# Mutating a nanobody against a MerR family regulator

The target was a bacterial transcriptional regulator of the MerR family, possibly a single domain of it. The site lay where helices met neighbouring strands and loops, and the binder was a nanobody (VHH).

Target sequence: MRYFTISELAQEFDVSTRTIRYYEERGLLSPIRTESGQRLYPKKERAKLKLILRGKRFGFSLEEIHDMIALFDEDRTGRKQLEKTIEYGRRKLKEVSERIDDLLQLKAEMEALLFDGVGRNGKSVCCFEPTA

Starting nanobody: EVQLVESGGGVVQPGGSLRLSCAASGFTFSNYEMSWVRQAPGKGPEWVSSISSWGMVTYYADSVKGRFTISRDNSKNTLYLQMNSLRPEDTALYYCARDDEDKTDDKDKSSQGTLVTVSS

The predicted pose of the binder on its target:
């Protein structure tokens, strides 16, 4: 079975090993330990890390991410599990849509600053004197 | 200036108990996973136990599981190992170690060690 070290996962997902250890402490990841005490992550734990990072990027709380990972692990035969998944999904789609709008506004503001950086004072060029 | 200073070693009869302590200074203790490692005479180092930065997750080698308990008190910058039901094969130099902040599989600092001898 393929196992990954913490360093391999940190490099693959461009995160610190401290971040991965933090998710372990929060109960989101469960690596195995070798006889020497080294962490090894099975493929399933690598998949969980990918889901955690996706959820964090979308602004989900760690509690919500935990619930989503629990649903990923479970047999999908339960009616309550399906209803909960749909509820979380709809709410998070709305939240993601709002965040997209915020990021588009931020992008526009940054573009304006980049193209208007020297004229920010709003004055005519007559106030551009070399007195400094 | 990172310092790890252990105490609590000694001679104990089989079936007895000891509590080891490791006092940390010179770094932010609560940011680091900590470990206990032992080295029996003539043998290489053997990992014993590890505890996460906040103490929520603990790990044990099979040889000590159920007999040893790792804990930490972040307000006192101190790591502990409660050793119960000690056996002659637990005789070793025990030392605490701090995991590397960036490479958690490596220990970047360790104490000098305290000798635990289990014999009648």
């Amino acid at each position: 079975m393929r196992y990954f070290t913490i360093s391999e996962l940190a490099q693959e997902f461009d995160v610190s090993t401290r971040t991965i250890r933090y998710y372990e402490e929060r109960g989101l990841l469960s690596p195995i330990r070798t006889e020497s005490g080294q962490r090894l992550y099975p493929k399933k734990e690598r998949a969980k890390l990918k889901l955690i990072l996706r959820g964090k990027r979308f602004g989900f709380s760690l509690e919500e991410i935990h619930d989503m990972i629990a649903l990923f692990d479970e047999d999908r035969t339960g009616r309550k599990q399906l209803e909960k998944t749909i509820e979380y999904g709809r709410r998070k789609l709305k939240e993601v849509s709002e965040r997209i709008d915020d990021l588009l506004q931020l992008k526009a503001e940054m573009e304006a600053l980049l193209f208007d950086g020297v004229g920010r004072n709003g004055k005519s060029v007559c106030c551009f004197e070399p007195t400094a | 200036e990172v310092q790890l200073v252990e105490s609590g070693g000694g001679v104990v009869q089989p079936g007895g108990s000891l509590r080891l302590s490791c006092a940390a200074s010179g770094f932010t203790f609560s940011n680091y996973e900590m470990s206990w490692v032992r080295q029996a005479p003539g043998k290489g180092p053997e990992w014993v136990s590890s505890i996460s930065s906040w103490g929520m997750v603990t790990y044990y080698a099979d040889s000590v599981k159920g007999r040893f308990t790792i804990s930490r008190d972040n307000s006192k910058n101190t790591l502990y190992l409660q050793m119960n039901s000690l056996r002659p094969e637990d005789t070793a130099l025990y030392y605490c170690a701090r995991d590397d902040e960036d490479k958690t599989d490596d220990k970047d600092k360790s104490s000098q060690g305290t000798l635990v001898t289990v014999s009648s």

Structures and binding effects alike came from computational prediction, not from experiments. Residues were numbered sequentially along each chain, not by an antibody scheme.

The target offered helical R21, E24 and E25 alongside strand residues R33 and R39. Initially, the nanobody's second binding loop (CDR2) gathered around target E25, while E33 in CDR1 formed salt bridges with target R33 and R39. Binder W47 and Y59 also rested against target R33. Each variant was made from the best design so far, the working design, and compared with it.

## S53→I

With S53→I in CDR2, predicted affinity fell. The serine had made a backbone hydrogen bond to target E25. A bulky, branched isoleucine may have disturbed that arrangement, but the variant could not be placed reliably on the target and was dropped.

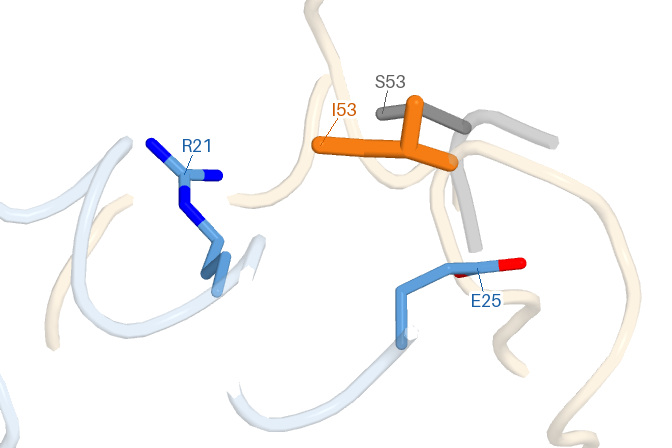
S53→I near target R21 and E25, with the old side chain gray, the new one orange and target residues blue. Only one of the repeated predictions is pictured each time, with dashes for its possible hydrogen bonds; only those that persist from model to model count as bonds in the text.

## W54→Y and G55→A

Pairing W54→Y with G55→A lowered predicted affinity, so neither was kept. Both original residues had made backbone hydrogen bonds to target E25, and the tryptophan had lain against target Y22 and E25. No dependable complex emerged. Glycine allows turns that alanine strains, though either mutation could have been responsible.

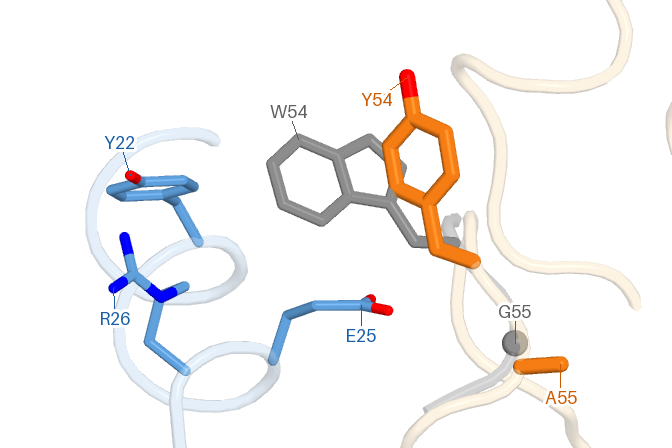
W54→Y and G55→A beside target Y22, E25 and R26.

## W54→L and D105→E

W54→L, with D105→E in CDR3, left predicted affinity about level. Leucine lost the packing against target Y22 but preserved both the packing and the backbone bond with E25, suggesting that the aromatic ring was dispensable. Binder position 105 went from grazing target Q38 to having no consistent contact. The working design stayed unchanged.

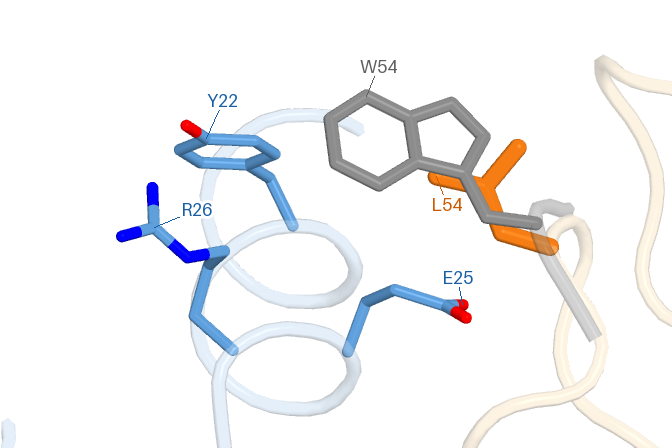
W54→L with target Y22, E25 and R26.

## N31→Y and W54→L

When N31→Y in CDR1 accompanied W54→L, predicted affinity fell, and the pair was set aside. Binder N31 had only brushed target R21, and the new contacts were too uncertain to read. Because leucine had been tolerated in the previous variant, the large tyrosine was the likelier cause.

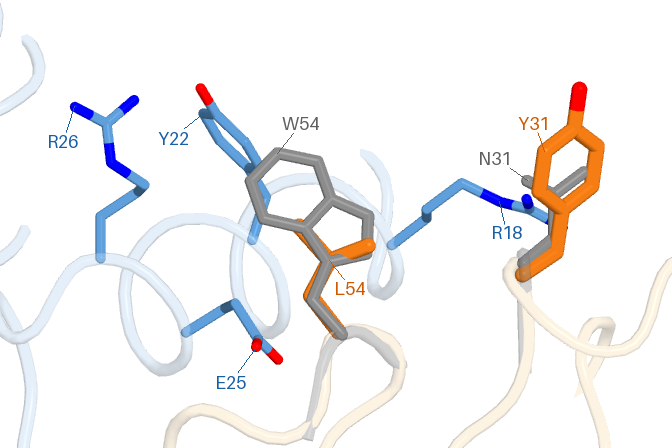
N31→Y and W54→L near target R18, Y22, E25 and R26.

## E101→L, T104→D and D105→E

Three CDR3 mutations, E101→L, T104→D and D105→E, made little difference to predicted affinity. Binder E101 had only skimmed target T17, R18 and R21, whereas leucine packed against R21 and made a backbone bond to T17. Previously unengaged, binder position 104 now hydrogen-bonded to target T5 and S7, while position 105 still grazed target Q38. The added contacts did not explain the flat result, and the variant was not adopted.

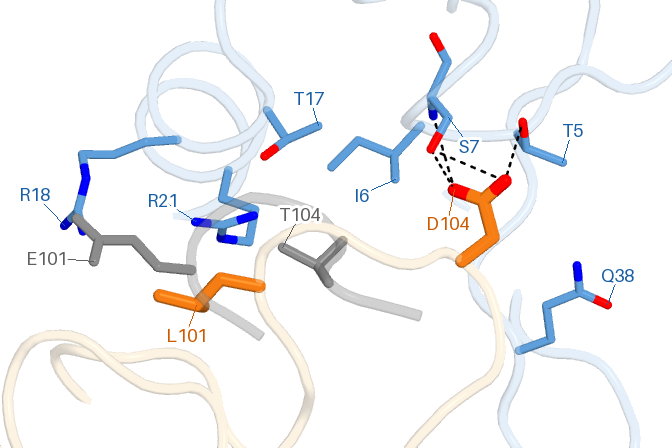
E101→L and T104→D among target T5, S7, T17, R21 and Q38.

## W54→R, V57→H and T104→D

The combination of W54→R, V57→H and T104→D reduced predicted affinity and was discarded. It replaced the tryptophan against target Y22 and E25, a valine at the fringe of target E24 and E25, and a threonine without a steady partner. With no trustworthy placement, the loss could not be assigned to one mutation.

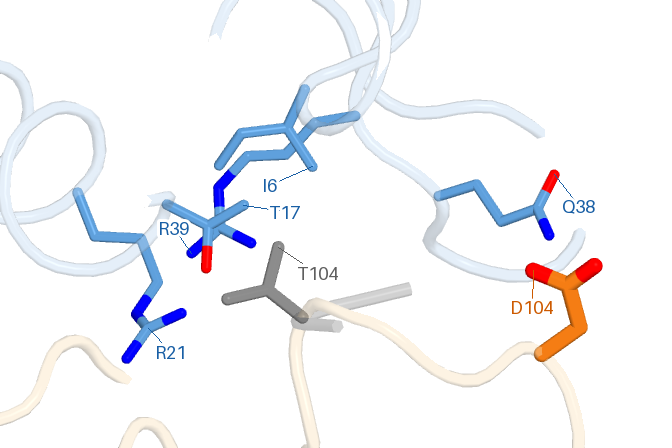
T104→D, overlaid on the earlier design's pose, near target I6, T17, R21, Q38 and R39.

## E101→L

On its own, E101→L made predicted affinity fall, so the glutamate stayed. Its faint contacts with target T17, R18 and R21 offered little explanation, and the variant's position was uncertain. The earlier neutral triple therefore suggested compensation, perhaps through the hydrogen bonds of binder D104.

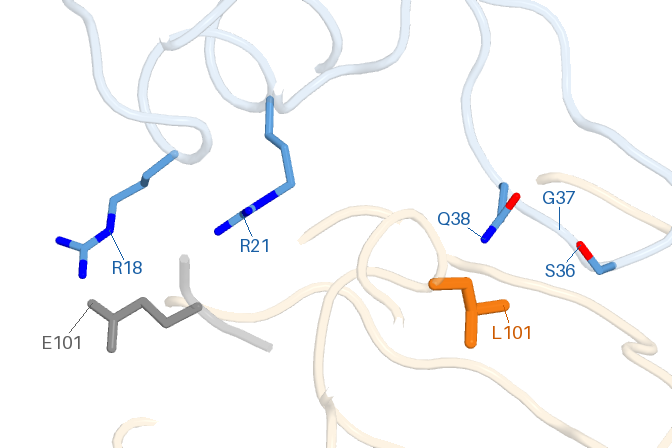
E101→L, superimposed on the earlier design's pose, with target R18, R21, S36, G37 and Q38.

## S52→T

After S52→T in CDR2, predicted affinity rose. Threonine retained serine's hydrogen bond to target E25 and added packing against target E24. Its extra methyl group plausibly filled space beside the helix while the hydroxyl still served the carboxylate. This became the working design.

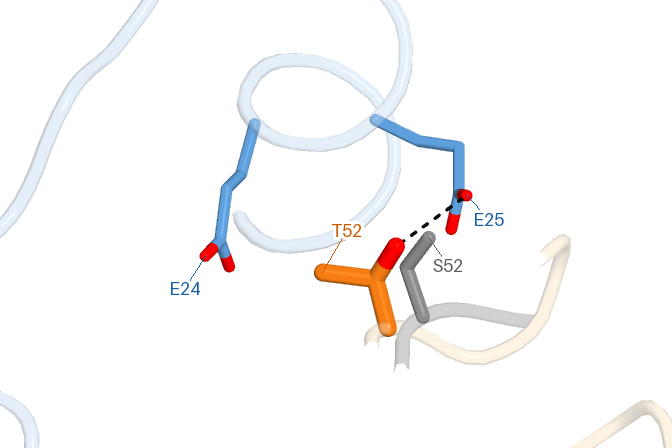
S52→T beside target E24 and E25.

## V57→I

Lengthening a CDR2 side chain through V57→I lowered predicted affinity. Isoleucine, like valine, scarcely reached target E24 and E25, so the contacts did not account for the loss. Valine was retained.

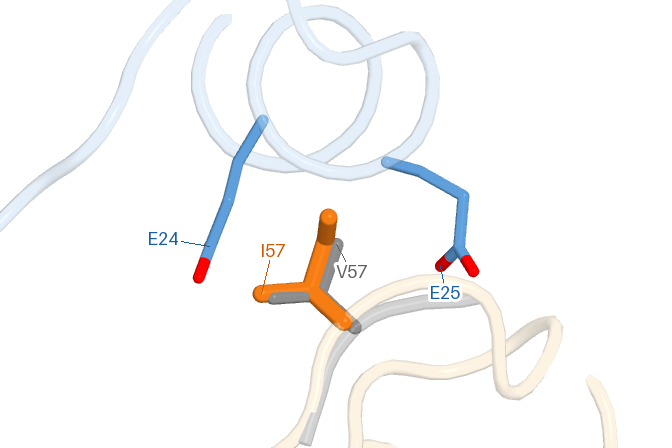
V57→I near target E24 and E25.

## T52→V

With T52→V, predicted affinity fell sharply. Threonine had packed against target E24 and hydrogen-bonded to E25; the valine variant found no convincing fit. Valine has nearly the same shape but lacks the hydroxyl, which pointed to that hydrogen bond as important. Threonine remained.

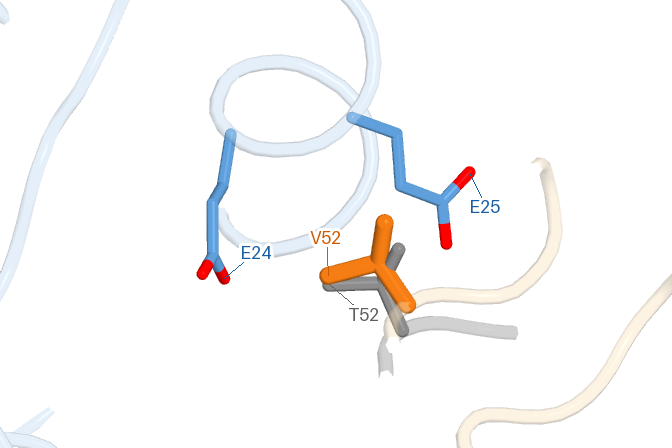
T52→V with target E24 and E25.

## V57→F

V57→F brought a fall in predicted affinity and was not kept. Phenylalanine turned valine's marginal contacts into packing against target E24, E25 and G27, but binder Y59 lost its own packing against target E24. The ring may have displaced a more useful contact while putting a nonpolar surface beside two charges.

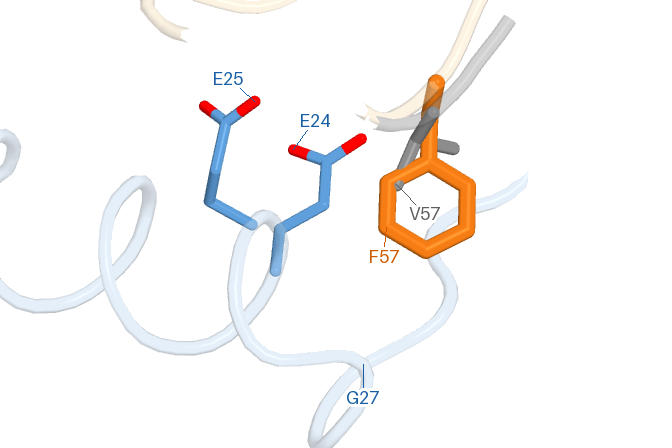
V57→F beside target E24, E25 and G27.

## E33→D, W54→E and V57→R

Together, E33→D, W54→E and V57→R raised predicted affinity. The shorter aspartate kept the salt bridges to target R33 and R39 and added one to R21, though it remained near the like-charged target E24. Binder E54 lost target Y22 but bridged to R26, keeping its backbone bond to target E25 despite their shared charge. Binder R57 packed against target E24 and hydrogen-bonded to its backbone.

Elsewhere, binder N31 gained a backbone bond to target R21, and binder D99 a salt bridge to target R33. Better charge matching was a plausible reason, although no mutation was isolated. All three entered the working design.

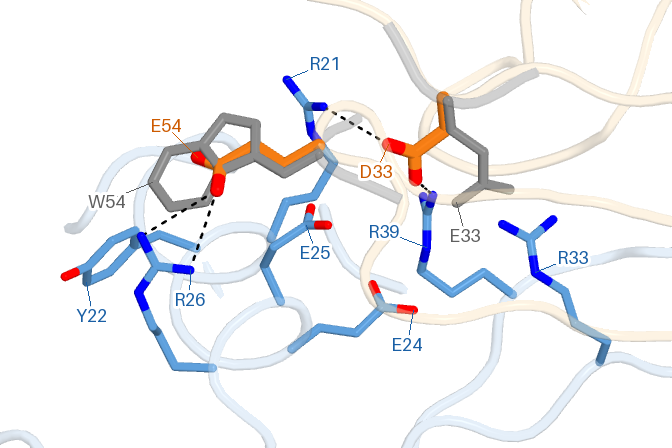
E33→D and W54→E among target R21, E24, E25, R26, R33 and R39.

## M56→S, R57→Y and E101→L

M56→S, R57→Y and E101→L sent predicted affinity steeply down and were rejected. Binder M56 had packed against target E25, and binder R57 against target E24. By then, binder E101 also hydrogen-bonded to target T17 and made a backbone bond to R39. Replacing three engaged residues probably cost several interactions, but no reliable structure showed which.

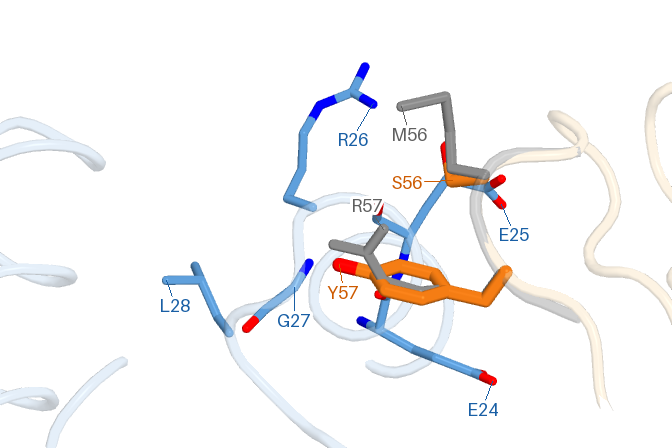
M56→S and R57→Y, laid onto the earlier design's pose, near target E24, E25, R26, G27 and L28.

## E54→W and D106→Y

When E54→W was combined with D106→Y in CDR3, predicted affinity rose. The restored tryptophan gave up the salt bridge to target R26 but removed a negative charge beside target E25, preserving the packing and backbone bond there. Tyrosine hydrogen-bonded to the backbone of target S36, where aspartate had lacked a stable contact, and binder T104 settled against target S36 and Q38. Either mutation might have driven the gain, and both were carried forward.

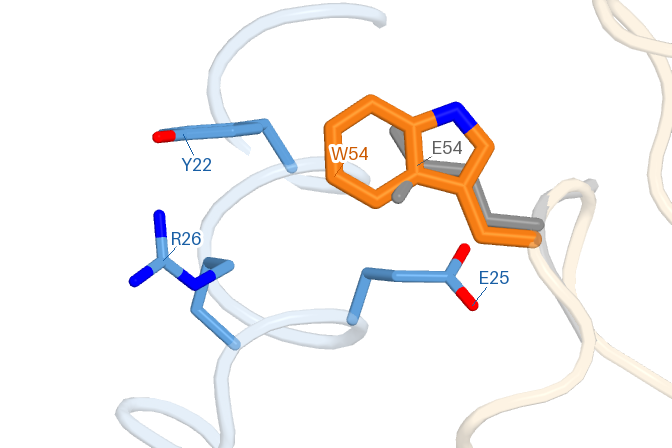
E54→W with target Y22, E25 and R26.

## G55→R and D99→E

G55→R plus D99→E caused a large fall in predicted affinity, and neither was retained. The glycine had made a backbone bond to target E25, and the aspartate had bridged target R33 and R39. Arginine may have strained the turn, or the longer glutamate misplaced its charge; the modelled complex was too uncertain to tell.

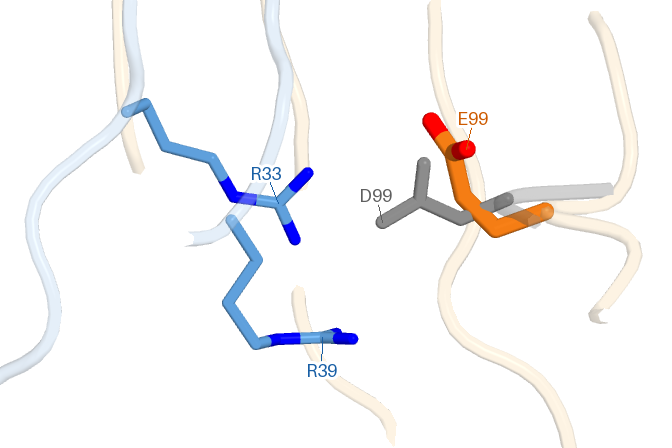
D99→E, overlaid on the earlier design's pose, beside target R33 and R39.

## W54→P

Under W54→P, predicted affinity fell steeply. Proline still lay against target E25 but lost the backbone hydrogen bond, probably because it has no amide hydrogen and restricts the loop's shape. Leucine and glutamate had both preserved that bond. Binder D33 also lost its bridge to target R21, and binder T52 its packing against target E24. A new bond from binder R57 to the target E25 backbone did not compensate, and tryptophan stayed.

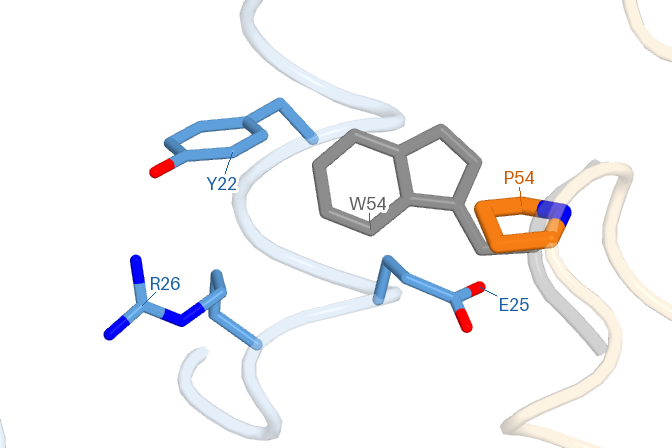
W54→P near target Y22, E25 and R26.

## The final design and what this target wants

The best design carried E33→D, S52→T, V57→R and D106→Y. Its predicted affinity was far above the starting nanobody's, although its interface was modelled with only moderate confidence.

Final nanobody: EVQLVESGGGVVQPGGSLRLSCAASGFTFSNYDMSWVRQAPGKGPEWVSSITSWGMRTYYADSVKGRFTISRDNSKNTLYLQMNSLRPEDTALYYCARDDEDKTDYKDKSSQGTLVTVSS

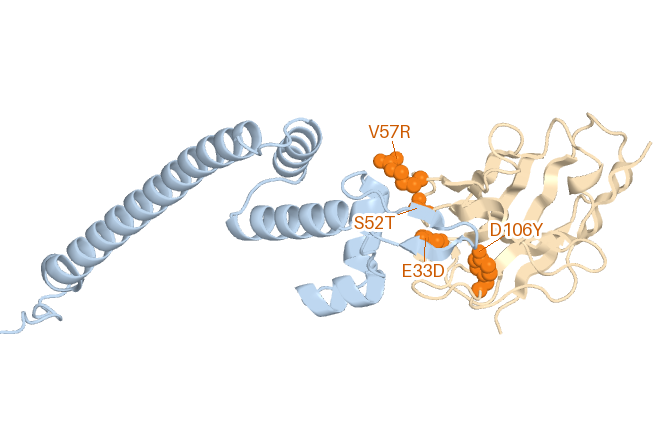
The final complex, with the target pale blue, the binder pale orange and side chains that differ from the start as orange spheres.

The predictions favored a binder that wrapped target E25 in hydrogen bonds from positions 52 to 56, many involving backbone. That meant threonine at 52, with serine at 53, glycine at 55 and methionine at 56 left in place. Position 54 accepted several side chains, with tryptophan in the best combination. Binder W47, R57 and Y59 supplied packing alongside.

They also favored aspartates at binder 33 and 99 and glutamate at 101, facing target R21, R33 and R39, with binder D102, T104 and Y106 extending the interface toward target S7, S36 and Q38. They disfavored removing the hydroxyl at binder 52, isoleucine at 53, proline at 54, larger hydrophobic residues at 57 and an uncompensated leucine at 101. Enlarging binder 31, 55 or 99 also looked unfavorable, though only paired mutations tested this.